# Designing a nanobody against a Clostridium DUF402 protein

The target is a DUF402 domain-containing protein from Clostridium.

Target sequence: MKRKSTDRTYLKRVIDRDFISICVDDYDFKGYITLFKMNKVTQDCIIKYGEKNICVIDNGYKMMQYVPLNENYTLTAFCDKNNKLVQWYFDITYRNGIGDDGIPFYDDLYLDIVILPPSDIHLLDKDELDEARDTKEINDEQYNLACNVANKLMNDISNDRIPLFKRYETDLNHLLELVKR

Starting nanobody, numbered sequentially along the chain: DVQLVESGGGLVQAGGSLRVSCAASGRTSILQYMGWFRQAPGKEREFVAAIIPSGGSTYYADSVKGRFTISRDSAKNTVYLQMNSLKPEDTAVYYCAAGYAIRYTNRGITGRAEYWGQGTQVTVSS

Predicted structure:
């Protein structure tokens, strides 16, 4: 189980960045939304998903991450320099939290779900989850939680029950305005 | 929405101390920071101090470091600014400020104030 910070200071390739966090409590979302804007990078990052090669990091790219406080996942919109959606990325989490400095964090349970627009879904890193249980880095309860949350998310994605997919453009525009100030 | 009400301003002699407070009410659960700005006659409003409710991290302007202390009572949604070793240059209207957004820069953290109080006058006589 790995704790990750939403400000992604561990990404050494990003040398000029903006990071903003907002707290939201409205009818369909309660938690934090962060924007990580990668103004300048030393190298792009291209990920292979099956037969597709997808650039997920380059100059002007953004990661806007939803951190719901009472759920076992986070959801990130990866957007290119023109704010076009590149992918949705679910992290399956044991715990979402807020740091002393106000930066949201999450305890990663290895499983990830990637959706390439419009609907190409990939479940990733099951082998890392299995290994973490086998080496006792996580217990059986944590293992089952990760599997159950992933299965529920896959079902909800397939049945168009992810409301955040419908609001992200509004939220992205809002956060981009806040970062310009 | 969020309302901020300051209290505790007044007249004090140089070298003296004063505490101002700010009570927040309304939709306070979205506040990521609370803090203080001040505006002296004929000058622009300037940052004084801020506190991050989630963990109590504090930030100060260089001009007040070591003299002013910001603190928070989470049960009352109230922040305090203890001002010690006051100078005539500290004379200003002190505004409580709060926001739901924090912008993080290469040099540190800045808060964006969406909510403001009415202000409270602090006057330091020589």

Every structure here, and every gain, loss or lack of effect, is computed rather than measured.

## Y100->W, A101->V and R103->Y

Q: In the binder's CDR3 loop, Y100 lies against target I22 and hydrogen-bonds to H174 and the C23 backbone. Binder A101 grazes target I20 to I22 and L178, while binder R103 forms a salt bridge with target D18. What happens with tryptophan, valine and tyrosine in their places?

A: The calculation strongly disfavors this mutant, and the starting design stays. No reliable pose emerges, so crowding and the loss of the salt bridge are only possible explanations.

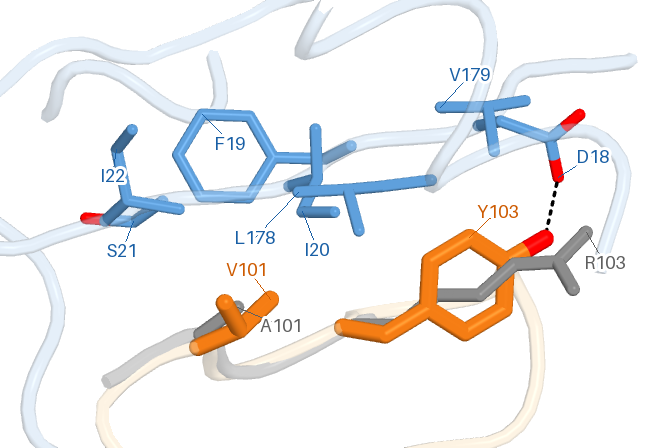
R103->Y and A101->V near target D18, I20 and L178, with old side chains gray, new ones orange and target residues blue. The close-ups each come from a single predicted structure, whose polar contacts are dashed; the discussion ignores those that don't recur across predictions.

## S57->Y

Q: Binder S57, in CDR2, hydrogen-bonds to the backbone of target D100. How does a tyrosine fare?

A: Predicted binding is about the same, so serine stays. The ring rests against target D100 and D101, and binder G55 now bonds to the D100 backbone, perhaps offsetting the lost serine bond.

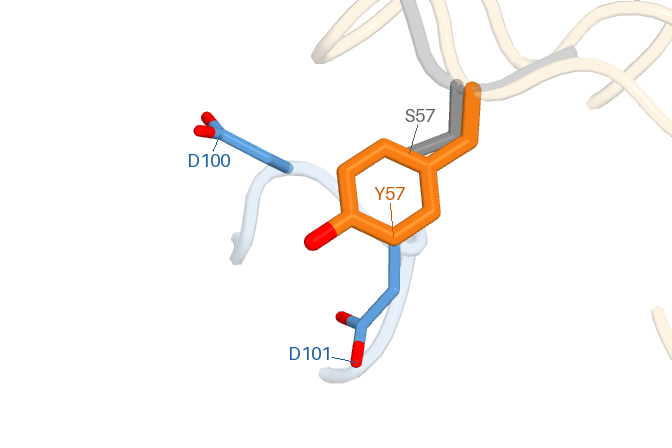
S57->Y beside target D100 and D101.

## G111->P

Q: Binder G111, in CDR3, has no lasting contact with the target. What does proline do here?

A: It is predicted to boost binding and is carried forward. P111 makes no lasting contact either, but neighboring R112 gains a hydrogen bond to the backbone of target L178. Proline restricts backbone motion and may hold the loop in a useful shape.

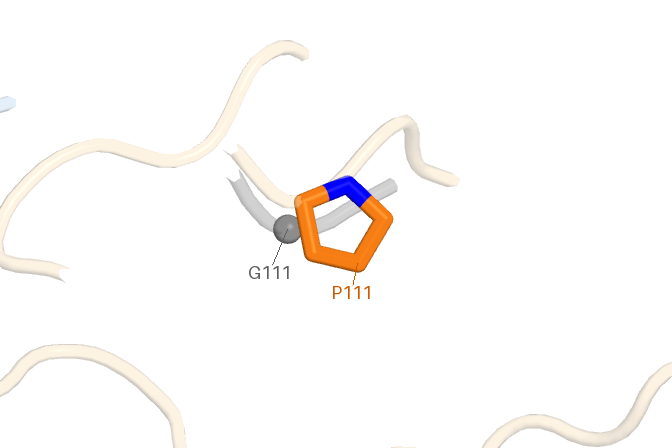
G111->P, with no target residue close enough to be drawn.

## I30->Y, Y100->D and R103->Q

Q: Binder I30, in CDR1, brushes target C23 and D25. Binder Y100 sits against target I22 and H174, and binder R103 pairs with target D18. What follows from tyrosine, aspartate and glutamine, respectively?

A: The modelled interaction gets weaker, and the mutant is dropped. Y30 hydrogen-bonds to target D25, while binder R27 loses its bond there. Q103 trades the salt bridge for a hydrogen bond, and binder D100 keeps only the backbone bond to target C23. Losing the aromatic ring plausibly hurts, though no change is isolated.

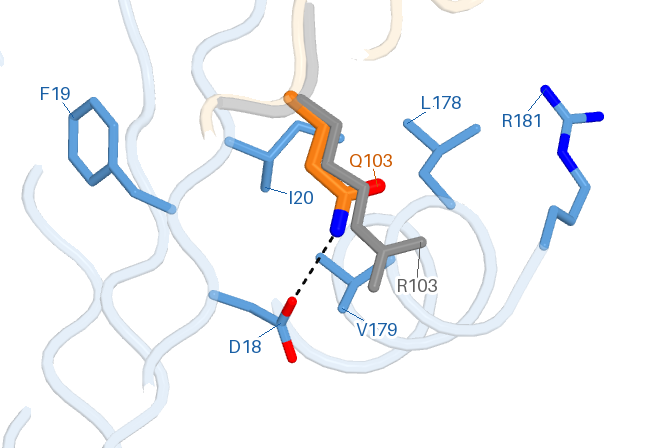
R103->Q near target D18, I20 and V179.

## Y104->F

Q: Binder Y104, in CDR3, nestles against target F19 and I103 and bonds to the backbones of F19 and D101. What if phenylalanine removes its hydroxyl?

A: The calculation shows little difference, and tyrosine stays. F104 loses the bond to target D101, keeps the other contacts and also touches target G102. The ring and backbone seem to matter more than the hydroxyl.

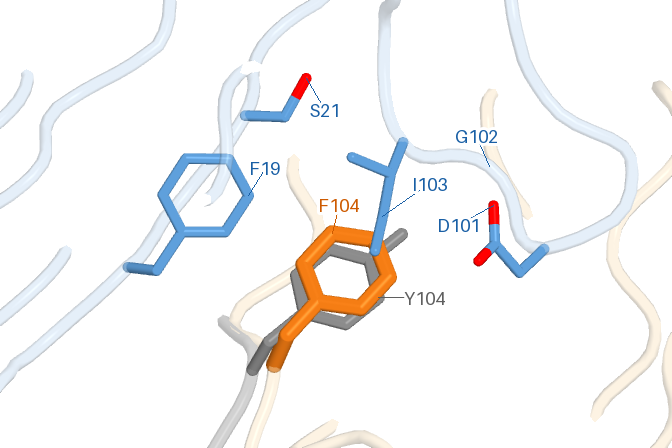
Y104->F among target F19, D101, G102 and I103.

## I30->F, S54->A and Y100->I

Q: Binder I30 lightly touches target C23 and D25. In CDR2, S54 meets target I98 and bonds to the G99 backbone, while binder Y100 engages target I22, C23 and H174. How do phenylalanine, alanine and isoleucine compare?

A: Together they are predicted to diminish binding and are not kept. F30 fits more closely against target C23 and D25, but A54 loses its hydrogen bond and I100 only skims the target strand. Binder R27 and Q32 also lose contacts, and these losses probably outweigh the gain.

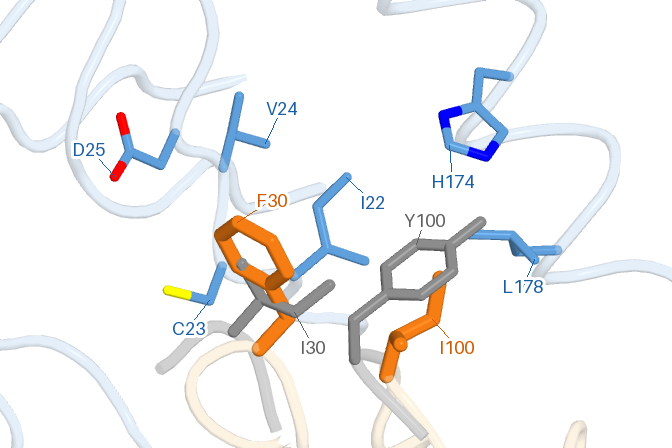
Y100->I and I30->F near target I22, C23, D25 and H174.

## I30->V and G55->D

Q: Binder I30 is in faint contact with target C23 and D25, as is CDR2 residue G55 with target D100. What comes of valine and aspartate here?

A: The modelled interaction gets much weaker, and both changes are discarded. There is no dependable pose to inspect. The aspartate may be repelled by target D100 and D101, or the binder's turn may need glycine's flexibility, but the valine could also contribute.

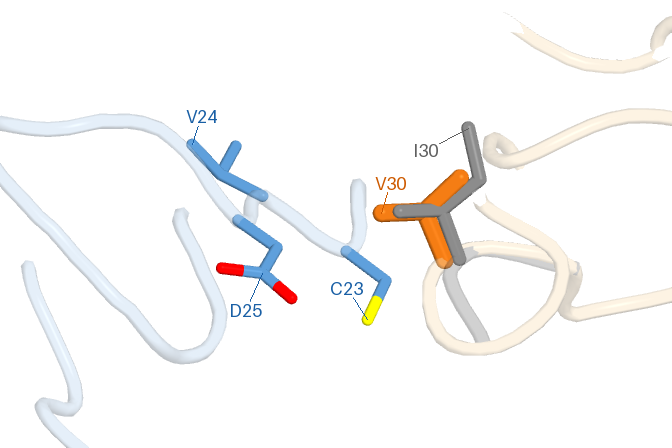
I30->V near target C23, V24 and D25.

## G56->A and S57->R

Q: Binder G56 grazes target D100, and binder S57 bonds to that residue's backbone. What do alanine and arginine do beside this acidic loop?

A: Predicted binding hardly moves, and neither is retained. A56 has no steady contact, and R57 leans on target D101 while giving up the serine's bond. It forms no salt bridge, a reminder that nearby opposite charges need not pair.

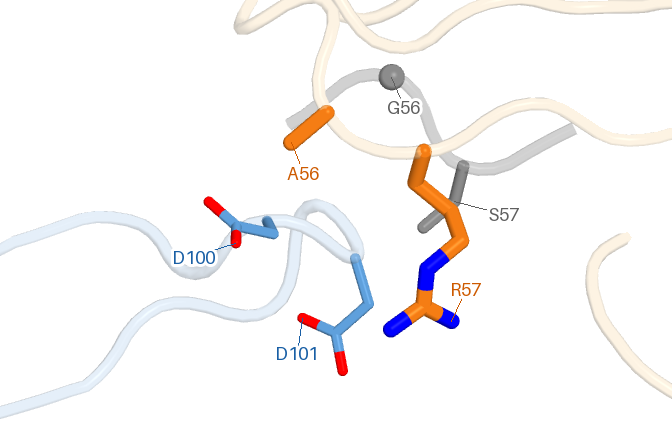
S57->R and G56->A beside target D100 and D101.

## S57->T and A101->L

Q: Binder S57 bonds to the target D100 backbone, and binder A101 sits loosely by target I20 to I22 and L178. What happens when they grow to threonine and leucine?

A: The pair is favored by the calculation and joins the best design so far. T57 keeps the bond and adds contact with target D101, plausibly through its extra methyl group. L101 only brushes target F19 and I20, and the pose shifts: binder I102 meets target V179, and binder R103 moves to target F19 and I103. Either change could account for the gain.

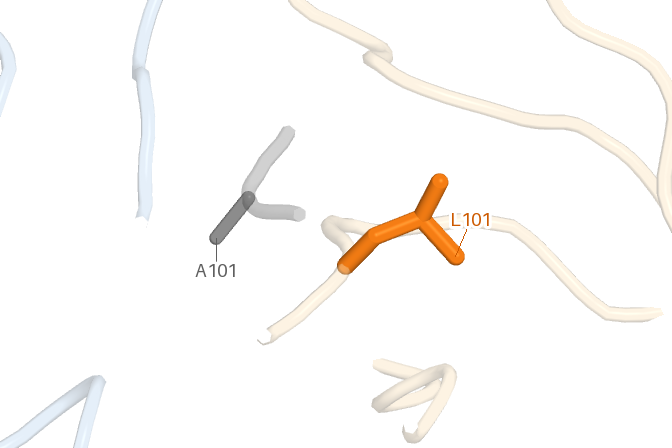
A101->L, with the old binder laid onto the new pose and no target residue close enough to be drawn.

## I102->L, R103->H and E114->D

Q: Binder I102 now rests on target V179, and binder R103 contacts target F19, D101 and I103. E114, also in CDR3, has no steady partner. How do leucine, histidine and aspartate fare?

A: The calculation finds them roughly neutral, so they are set aside. L102 bonds to target S21, backbone to backbone, and touches G102. H103 hydrogen-bonds to target D18, and D114 forms a salt bridge with target R181. Backbone bonds lost at binder G55 and T105 may cancel these gains.

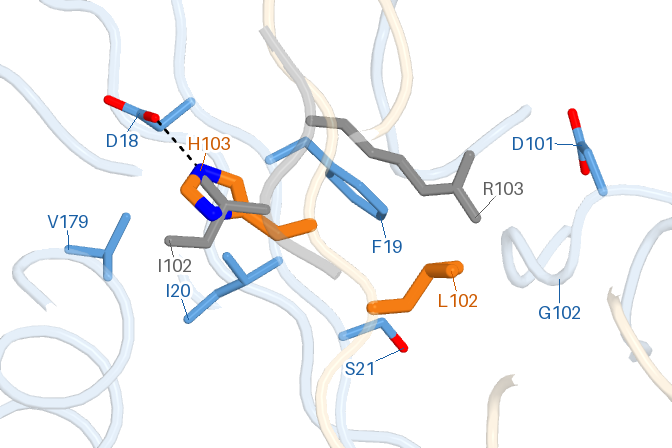
R103->H and I102->L near target D18, I20, S21 and G102.

## S29->F and E114->D

Q: Binder S29, in CDR1, just reaches target C23, while binder E114 has no stable contact. What about phenylalanine and aspartate?

A: They are predicted to diminish binding sharply and are dropped. No trustworthy pose is available to explain why. The previous mutant tolerates E114->D, so suspicion falls on the bulky F29, without proof.

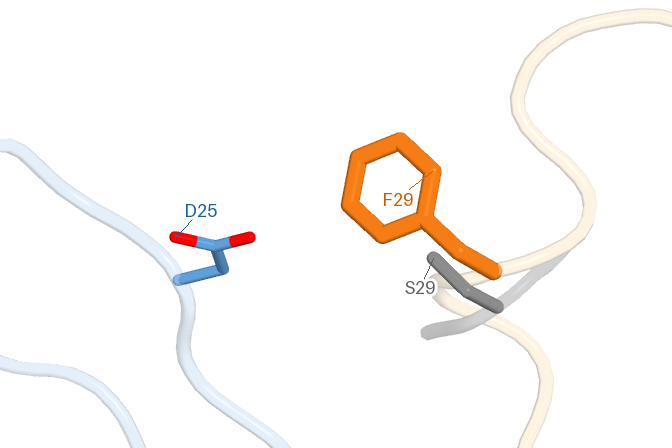
S29->F near target D25, with the mutant laid onto the earlier design's pose.

## R103->H and E114->D

Q: Binder R103 contacts target F19, D101 and I103, and binder E114 remains unpaired. What do histidine and aspartate do when binder I102 is left alone?

A: This mutant is disfavored by the calculation and is not kept. H103 again meets target D18 and I20, but D114 finds no partner and binder I102 loses contact with target V179. The neutral triple mutant differs only by I102->L, suggesting that leucine helps in this setting.

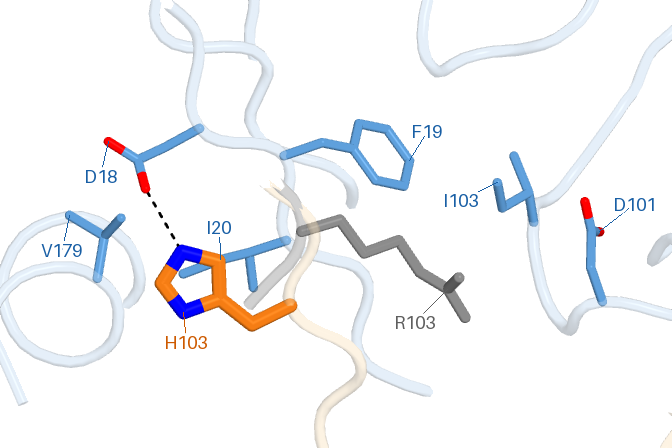
R103->H among target D18, F19, I20 and I103.

## L101->A, R103->H and T110->V

Q: Binder L101 skims target F19 and I20, binder R103 lies against target F19 and I103, and CDR3 residue T110 makes no lasting contact. What results from alanine, histidine and valine?

A: The modelled interaction gets stronger, and all three are carried forward. A101 fits against target I20, while H103 bonds to target D18 and touches I20 and V179. V110 has no steady partner, but binder Q32 gains contacts with target S21, C23 and Y32. Histidine may work better with a small residue at binder position 101, though the contributions cannot be separated.

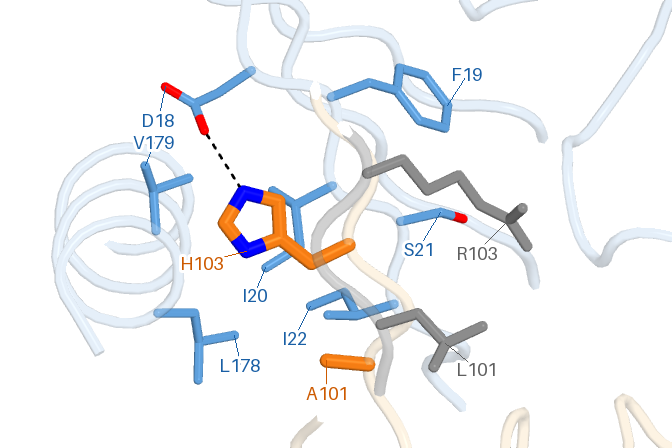
R103->H and L101->A near target D18, I20 and V179, with the old binder laid onto the new pose.

## S54->I, Y59->L and H103->N

Q: Binder S54 touches target I98 and bonds to the G99 and G102 backbones. Y59, also in CDR2, grazes target D101, and binder H103 engages target D18, I20 and V179. How do isoleucine, leucine and asparagine compare?

A: They are heavily disfavored by the calculation and discarded. I54 keeps only target I98, L59 has no steady contact, and N103 keeps only target I20. Losing hydrogen bonds in two binder loops at once probably contributes to the large drop.

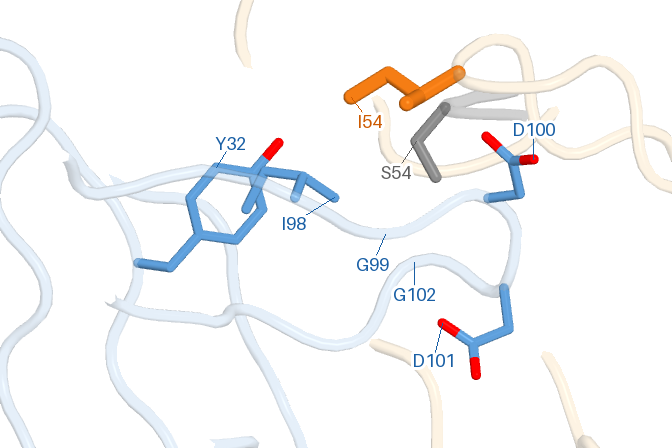
S54->I near target I98, G99 and G102.

## S29->D

Q: Binder S29 makes only glancing contact with target C23. What does a negative charge do here?

A: The modelled interaction is essentially unchanged, and serine stays. D29 sits near the similarly charged target D25, to which binder R27 loses its bond. A new contact between binder I102 and target S21 may compensate.

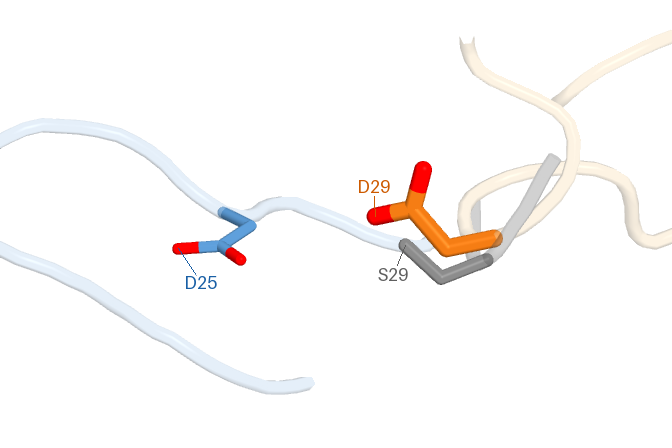
S29->D beside target D25.

## G99->A and I102->L

Q: In CDR3, binder G99 has no lasting contact, while I102 shares a backbone hydrogen bond with target S21. What do alanine and leucine bring about?

A: They are predicted to boost binding, and both are kept. L102 retains the bond and reaches target G102. Binder T57, A101 and N106 gain contacts with target D101, L178 and D16, respectively, although binder R27 and Q32 lose some. Leucine's shape may fit better, as the earlier comparison suggests, and A99 may steady the loop without itself engaging the target.

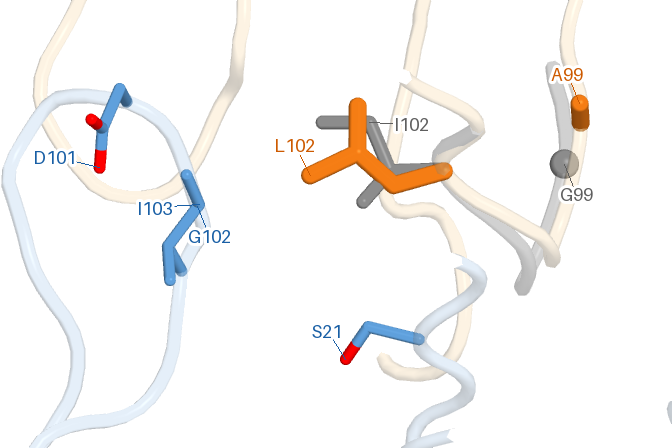
I102->L and G99->A with target S21, D101, G102 and I103.

## P53->L and E114->D

Q: Binder P53, in CDR2, has no stable contact, and binder E114 brushes target L178. What is the effect of leucine and aspartate?

A: Predicted binding stays about level, so the best design so far stands. L53 finds no partner. D114 forms a salt bridge with target R181, but binder R112 also comes near that arginine, and their repulsion may offset the benefit.

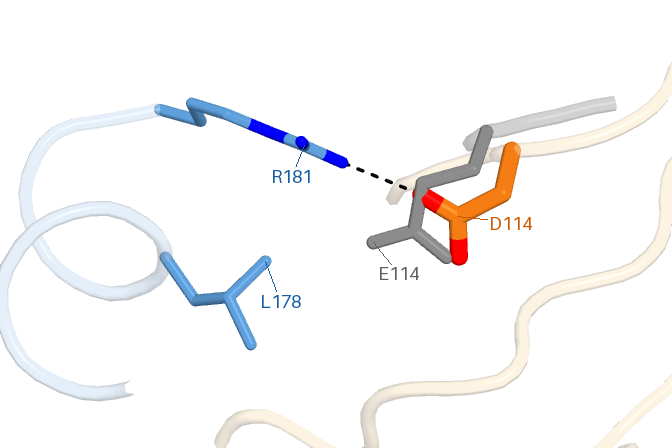
E114->D near target L178 and R181.

## H103->F

Q: Binder H103 hydrogen-bonds to target D18 and rests against I20 and V179. How does the nonpolar ring of phenylalanine fare?

A: The modelled interaction gets weaker, and histidine stays. F103 touches target D18 and I20 but loses the hydrogen bond and the V179 contact. This single change suggests that a ring alone is not enough beside the aspartate.

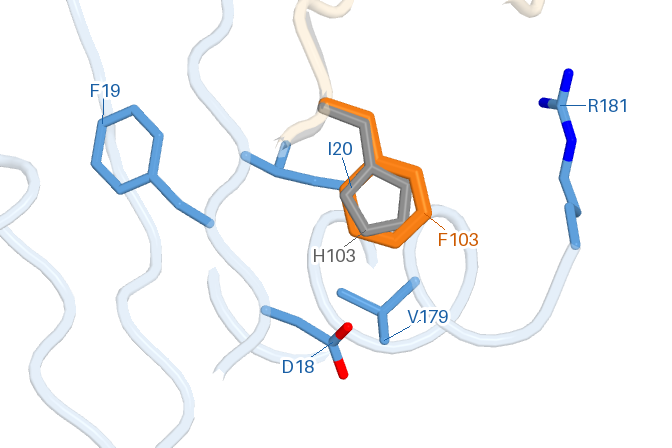
H103->F near target D18, I20 and V179.

## The resulting design

The overall best is the mutant that adds G99->A and I102->L. It also carries S57->T, R103->H, T110->V and G111->P. It is predicted to bind far better than the starting nanobody, with a confidently modelled interface.

Final sequence: DVQLVESGGGLVQAGGSLRVSCAASGRTSILQYMGWFRQAPGKEREFVAAIIPSGGTTYYADSVKGRFTISRDSAKNTVYLQMNSLKPEDTAVYYCAAAYALHYTNRGIVPRAEYWGQGTQVTVSS

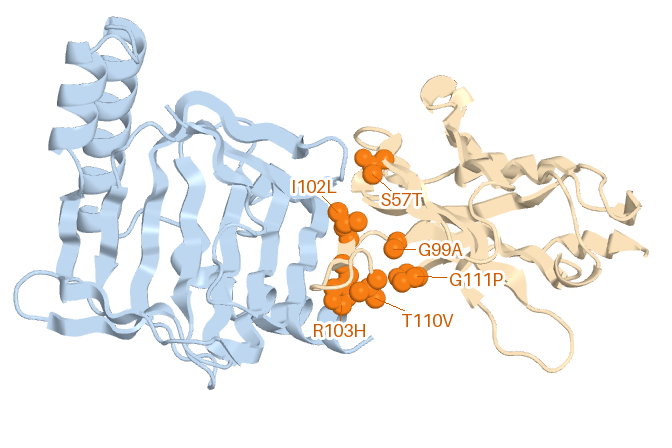
The whole final complex, with the target pale blue, the binder pale orange and side chains that differ from the start as orange spheres.

## What this target wants from a binder

The predictions favor a CDR3 that runs along the target's strand, with binder L102 and Y104 making backbone bonds to target S21 and F19. At binder position 100, they favor tyrosine, which covers target I22, H174 and L178. At 103, they favor a hydrogen-bond donor for target D18 that also fits against I20 and V179, as histidine does alongside binder A101. Either tyrosine or phenylalanine serves at 104, and proline at 111 appears to help indirectly.

In CDR2, the favored design places small hydroxyl side chains, S54 and T57, against the backbone of target G99 and D100, with binder I52 resting on target D101. Position 57 also tolerates larger residues.

The calculations disfavor mutants that replace binder Y100 or S54, or introduce F29 or D55, although each warning comes from combined changes. Phenylalanine at binder position 103 is disfavored on its own. Mutants with a salt bridge to target R181 show no net predicted gain, so a new contact is best judged together with what shifts elsewhere.